The target is a GSKIP domain-containing protein from Boletales, possibly a single domain of it.

Target sequence: MSVPHWMSRLYNRVSKGWRPNFQATDNMTSSSSSFYYNELRRALSEQSFGLTRYDVARQYTAHEASAFVTLLEGTTLKVSLNARGYRFDGGQTLESIEGLLQSVSPMYLQKRRDTLFAKLQDLQ

Starting binder sequence: QSEDYEVEKKVIVKDPKTGKIYELVFYKNKDKNGKFPVDVYEKDGSNLTYLGRITEDELLDMLN

Predicted complex (target, then binder):
Amino acid sequence: MSVPHWMSRLYNRVSKGWRPNFQATDNMTSSSSSFYYNELRRALSEQSFGLTRYDVARQYTAHEASAFVTLLEGTTLKVSLNARGYRFDGGQTLESIEGLLQSVSPMYLQKRRDTLFAKLQDLQ
Amino acid sequence: QSEDYEVEKKVIVKDPKTGKIYELVFYKNKDKNGKFPVDVYEKDGSNLTYLGRITEDELLDMLN
């Protein structure tokens, strides 16, 4: 396993102050009808540590995908992803799945912290 | 810099490429933006040099 480059990123981030971590998105407008479906599936797969389960709907459009997400608390919510971002059914739109999940799930937040600590412990 | 925050834990990591040692300080409290801060120090023996502050979200992104 190669030495993680994240420490160089850490040093640069703290020594140089805040820099936008927003990379220019040069392909936000995808012609693929499955773009939002693939992005939603990828985003939720990365969050599986903090979810009981999720089910990305096979029915989607070129403009929107959705999924049912069961929180660790047991509640199931519908998440949609479109050009404006991520949204729980009837809720406001947020730019990230992490922000969305943190807004409704204290158990997700704790698991996210536990995951971070576990990753750091593995590097020690 | 910790401002009346209660420390959750401290983690020491070593960069095997440079040999530099860092101490990361994690807190029980969220900051005013609702984010958990992480204070980053460079460690040299018993000496700590404060490098700056990031959020746990930023650190986790670096680790992914």

All structures and binding changes described here are computed predictions, not measurements.

The D57S+L59V variant of the binder is predicted to bind less tightly than the running best, here the starting sequence. Serine keeps a hydrogen bond to target Q102 but replaces the salt bridge to target R112 with a hydrogen bond. The shorter valine still meets target L116 but no longer reaches W6. Either loss could be responsible, and neither change is kept.

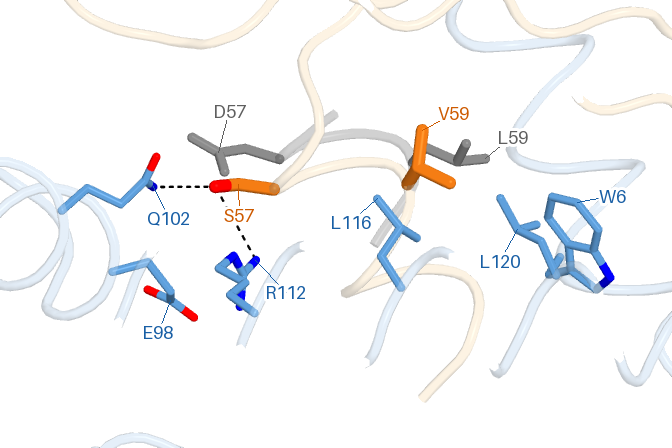
D57S+L59V near target W6, Q102, R112 and L116, with old side chains in gray, new ones in orange and target residues in blue. Each close-up shows one of several predicted models, with close polar atoms joined by dashes; only those that persist from model to model count as bonds in the text.

One would expect L24Y+D61R to bind more tightly than the running best. On the second strand, Y24 keeps leucine's contact with target L120 and adds W6. In the helix, D61 only grazes target R9, whereas R61 forms a salt bridge with target E98. The whole binder also shifts, bringing its V11 and V13 against target L120, so the gain cannot be assigned to one change. This design becomes the running best.

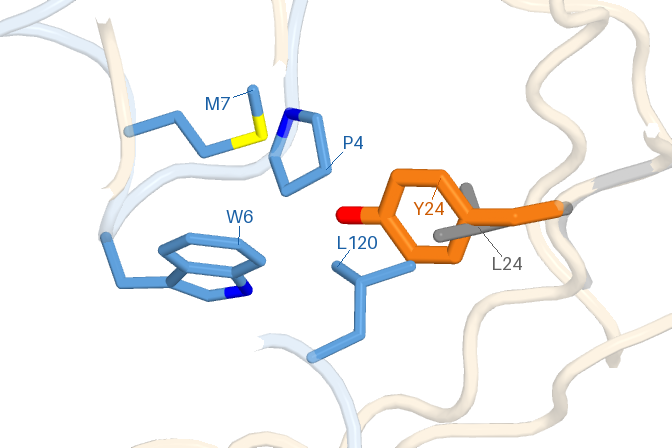
L24Y near target P4, W6, M7 and L120, with the old binder laid onto the new pose.

Against the running best, L60W+M62L is computed to bind better. Both positions lie in the binder's helix. Tryptophan retains target R112 and L116, gives up K119 and adds F49 and T115, while L62 keeps target L10 and V14 but releases M7. The broad indole ring plausibly covers this surface more fully than leucine, although its effect is not isolated. Both changes are carried forward.

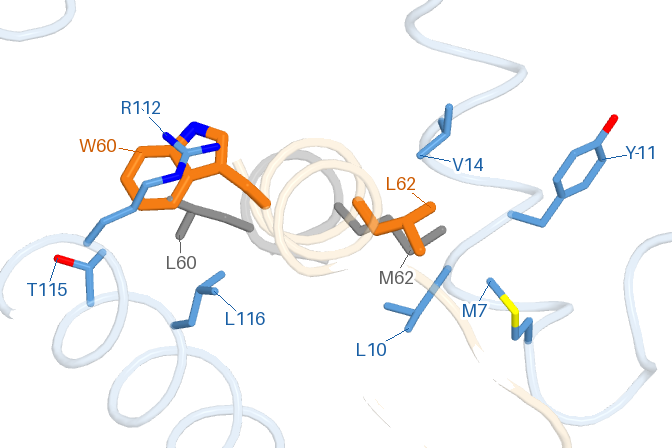
L60W+M62L near target L10, V14, R112, T115 and L116.

Predicted binding after L51W+L59Y is far worse than that of the running best. On the fourth strand, L51 only brushes target P4, while tryptophan reaches M1 and V3. Y59 trades target L116 for W6, and binder L63 loses target L120. A bulky ring at 59 may disturb how the helix sits against these target leucines.

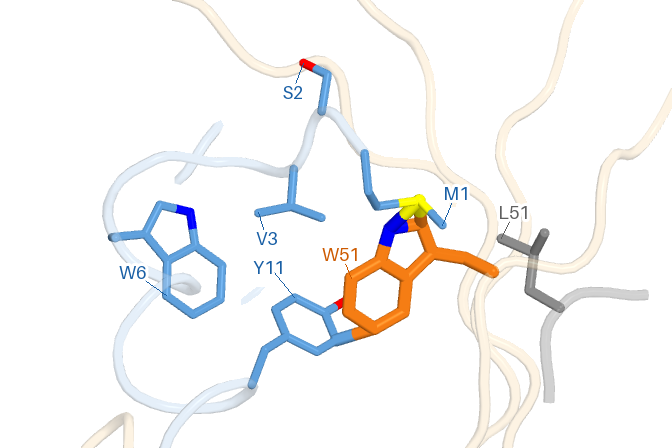
L51W near target M1, S2, V3 and W6.

With E8T+I12M in place, the binder is predicted to roughly match the running best, which is retained. Both first-strand positions are peripheral before and after: residue 8 skims target R113, and residue 12 skims target Q124. Such light contact probably explains the tolerance.

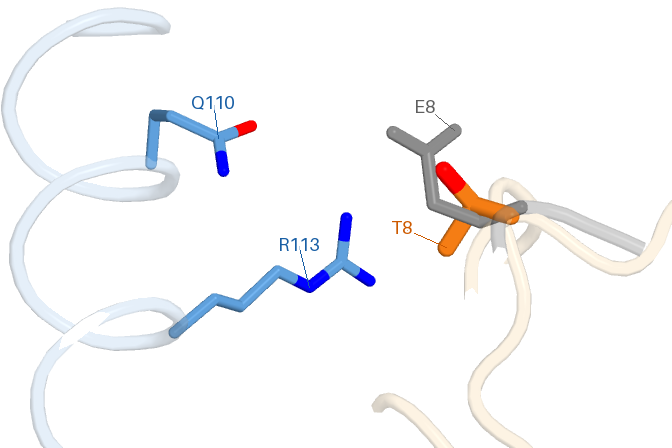
E8T near target Q110 and R113.

The E8N+D57S variant is predicted to bind less tightly than the running best. Residue 8 remains marginal, but serine loses the salt bridge to target R112 and hardly contacts it. Since threonine is tolerated at 8, the missing negative charge at 57 is the likelier cause.

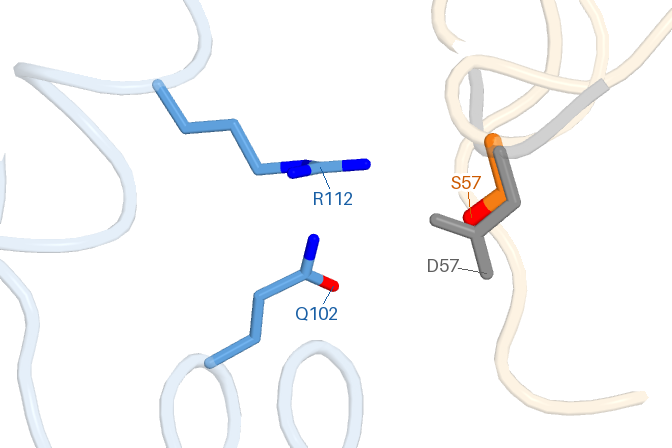
D57S near target Q102 and R112.

One would expect F36L+W60F to bind much more weakly than the running best. In a binder loop, F36 lies against target L109 and R113, and leucine keeps only L109. F60 retains target R112, T115 and L116 but misses F49. Both replacements stay hydrophobic, which suggests that size and shape matter at one or both sites.

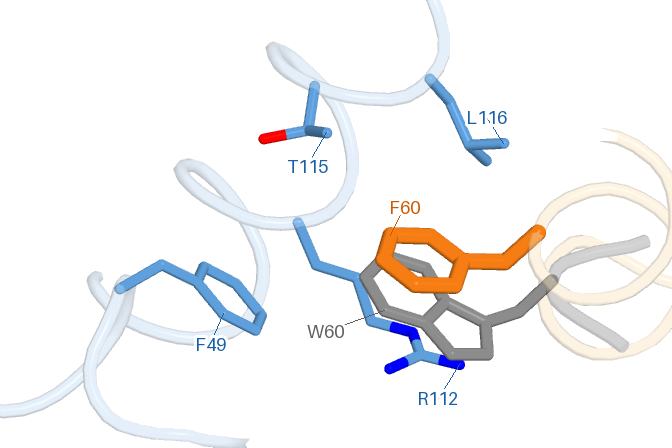
W60F near target F49, R112, T115 and L116.

Relative to the running best, W60R+L63F is computed to bind far worse. R60 hydrogen-bonds to the backbone of target R112, but it places like charges together and loses target F49 and T115. F63 adds target L116 and L123 to leucine's contacts with K119 and L120, while binder L59 loses L120. Lost tryptophan coverage and charge repulsion probably outweigh any gain, though crowding by F63 may also contribute.

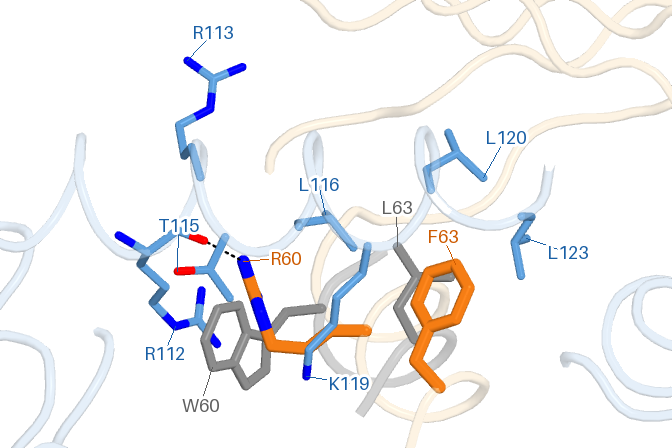
W60R+L63F near target R112, T115, L116, K119, L120 and L123.

Modelled binding after F26E+L51M is far worse than that of the running best. F26, on the second strand, rests against target L116, F117 and L120. Glutamate keeps F117 and forms a salt bridge with target R113, but abandons both leucines. M51 merely moves from the edge of target P4 to S2. The new ion pair seems a poor substitute for covering this hydrophobic patch.

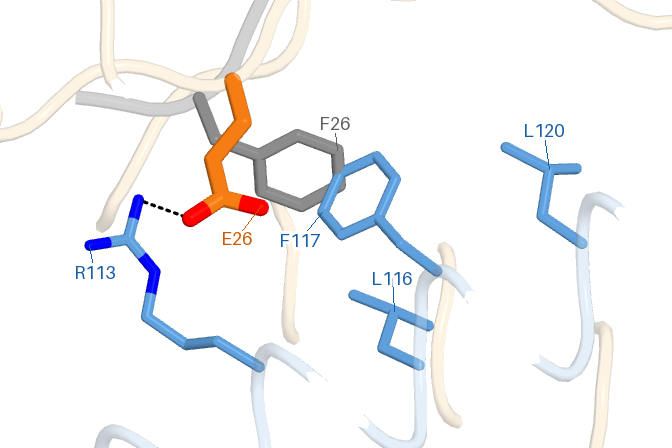
F26E near target R113, L116, F117 and L120.

With Y27D+D57S in place, the binder is predicted to underperform the running best. Residue 27 hydrogen-bonds to target R113 through its backbone, and aspartate preserves that bond. S57 again forfeits the salt bridge to target R112. Three different pairings with D57S now fare worse, which implicates the lost charge without isolating it.

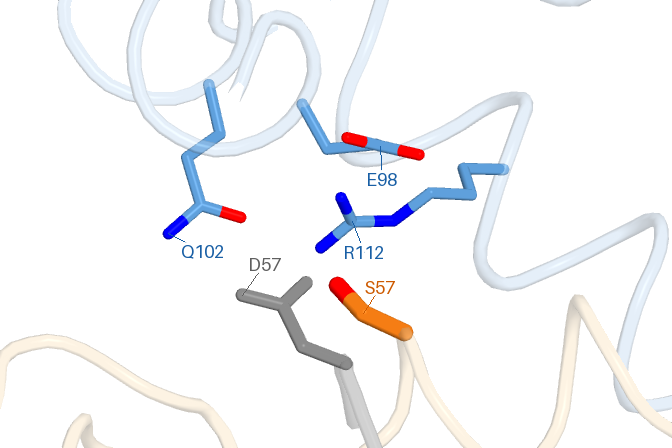
D57S near target E98, Q102 and R112.

The D15E+F26N variant is predicted to bind less tightly than the running best. D15 has no consistent contact, and glutamate only just reaches target W6. The small, polar N26 keeps target F117 but loses L116 and L120, again pointing to reduced hydrophobic coverage.

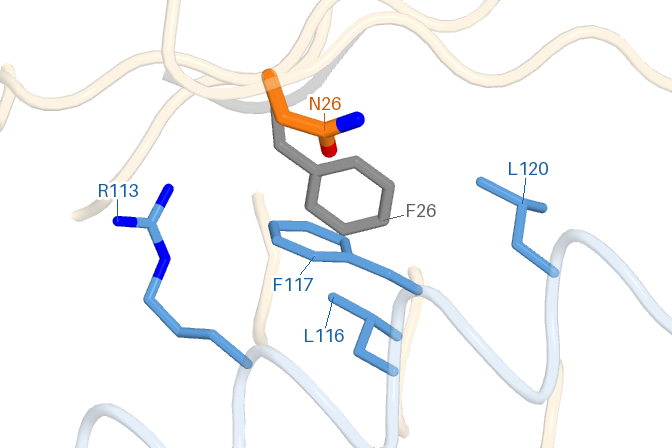
F26N near target R113, L116, F117 and L120.

One would expect F26L+V40I to bind much more weakly than the running best. Leucine loses the ring's close contacts and only grazes target R113 and L116. On the third strand, I40 reaches target P4 and M7, where valine has no lasting contact. Hydrophobicity alone appears insufficient at 26, although the isoleucine may share in the loss.

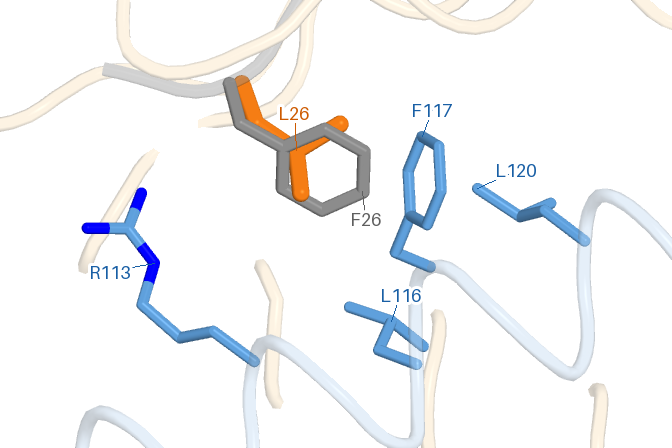
F26L near target R113, L116, F117 and L120.

Compared with the running best, E8W+R61I is computed to bind far worse. W8 settles against target R113 and F117, where glutamate makes little contact. R61, which by now only brushes target V14 and no longer pairs with E98, gives way to an isoleucine against target W18. The added contacts do not explain the decline.

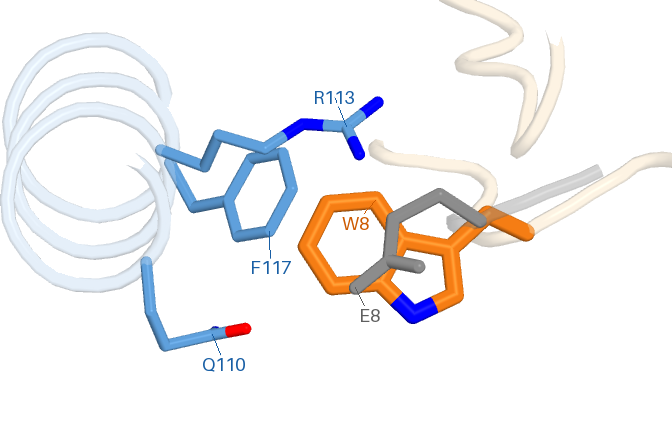
E8W near target Q110, R113 and F117.

Predicted binding after L51F+N64D is worse than that of the running best. F51 spreads across target S2, V3 and P4. At the binder's C-terminus, N64 rests against target K119, whereas aspartate largely loses that contact despite its complementary charge. As with tryptophan and methionine at 51, extra contact with the target's N-terminus comes with no net benefit.

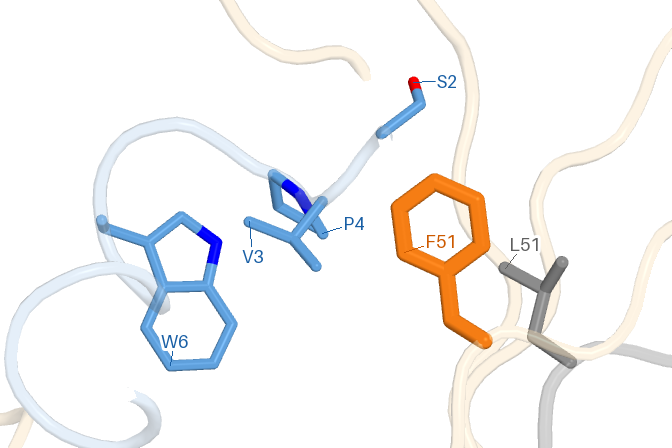
L51F near target S2, V3, P4 and W6.

With K14N+K28R in place, the binder is predicted to be about level with the running best, and neither change is adopted. Residue 14 still hydrogen-bonds to target Q124 through its backbone, which plausibly makes the side chain unimportant. Loop residue 28 stays positive and only skims target R113.

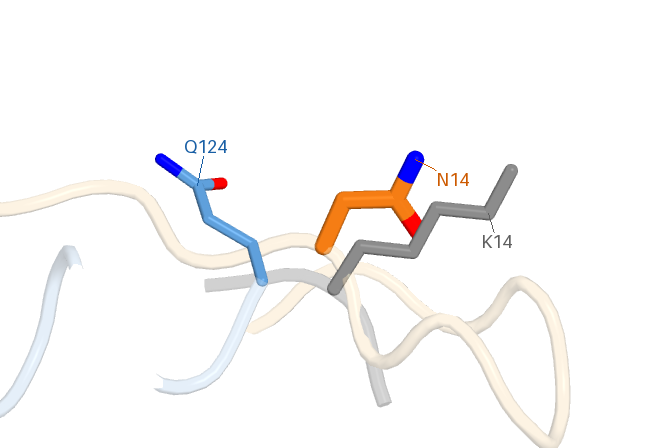
K14N near target Q124.

The F26Y+L63N variant is predicted to bind much less tightly than the running best. Y26 keeps target L116 and F117 but loses L120. N63 gains a backbone hydrogen bond to target K119, yet also loses L120, as does binder V11. Introducing polar groups around this target leucine is a likely cause, with the share of each change unresolved.

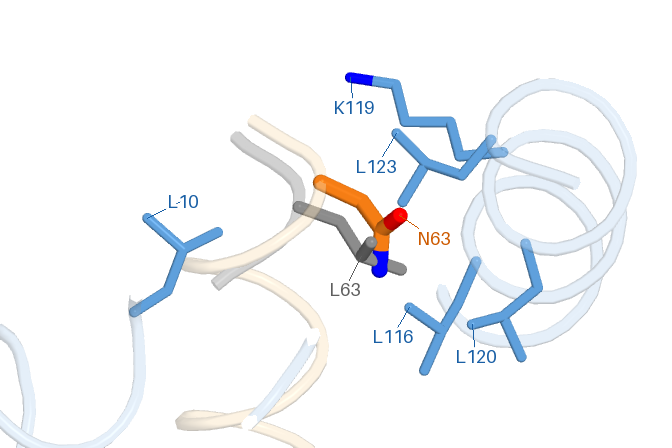
L63N near target L116, K119 and L120.

One would expect K9E+L59M to bind about as tightly as the running best, which stays in place. Residue 9 touches target F117 with either charge, perhaps through the aliphatic part of its side chain. M59 preserves target L116 and L120 and adds W6, suggesting that a flexible hydrophobic chain can stand in for leucine.

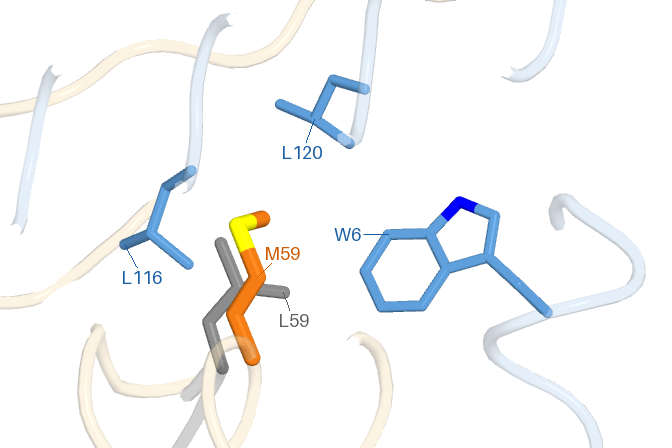
L59M near target W6, L116 and L120.

Against the running best, L59F+L62M is computed to bind far worse. F59 keeps target L116 and L120 and adds W6 and M7, while M62 trades target V14 for M7. Binder V13 and K14 both lose target Q124. A rigid ring at 59 may force an unfavorable adjustment, as inferred for tyrosine, but the return to methionine at 62 could also contribute.

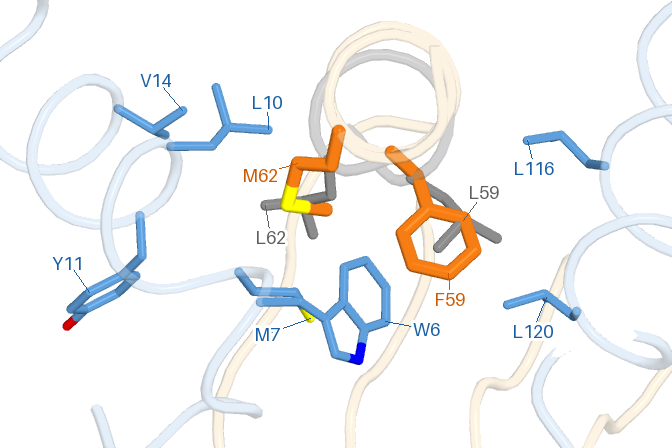
L59F+L62M near target W6, M7, L10, V14, L116 and L120.

Modelled binding after V40Y+W60Q is far worse than that of the running best. Unlike valine, Y40 engages target M7 and hydrogen-bonds to Y11. Q60, however, loses target F49 and T115 and retains only faint contact with R112 and L116. Losing the tryptophan's broad coverage is the likeliest explanation.

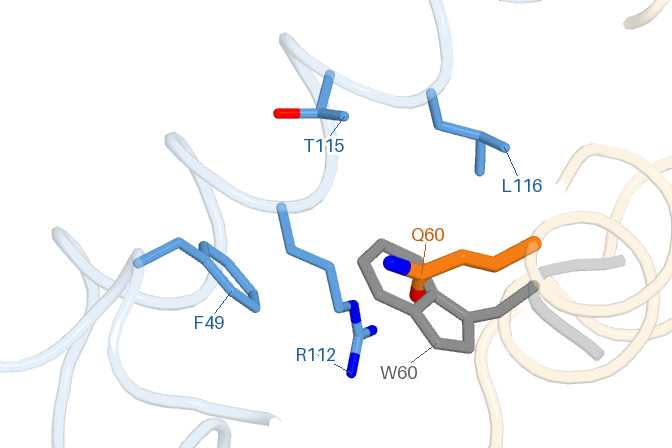
W60Q near target F49, R112, T115 and L116.

The best design overall carries L24Y+L60W+D61R+M62L. It is predicted to bind far better than the starting binder, with a confidently modelled interface.

Final binder sequence: QSEDYEVEKKVIVKDPKTGKIYEYVFYKNKDKNGKFPVDVYEKDGSNLTYLGRITEDELWRLLN

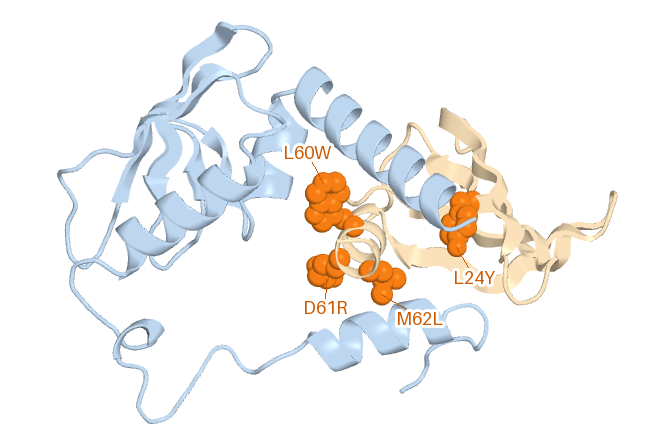
The whole final complex, with the target in pale blue, the binder in pale orange and side chains that differ from the start as orange spheres.

The predictions favor a binder that covers the target's helical patch of L116, F117 and L120 with well-fitted hydrophobic side chains. Phenylalanine is preferred at binder position 26, supported by V11, V13, Y24 and L63 around target L120. Position 59 suits leucine or methionine, and position 60 suits tryptophan, which extends to target F49 and T115. Binder L62 covers target L10 and V14, and binder F36 covers target L109 and R113. Acidic residues at binder positions 56 and 57 complement target R113 and R112, respectively, while the binder backbone at 14 and 27 supplies hydrogen bonds.

Because changes come in pairs, these preferences are inferences. The predictions argue against replacing binder F26 or W60, removing the charge at 57, placing valine or an aromatic ring at 59, or substituting asparagine or phenylalanine at 63. Larger side chains at binder positions 8, 40 and 51 add contacts but appear only in designs predicted to bind more weakly, so the fit over the central patch seems to matter more than extra reach at its edges.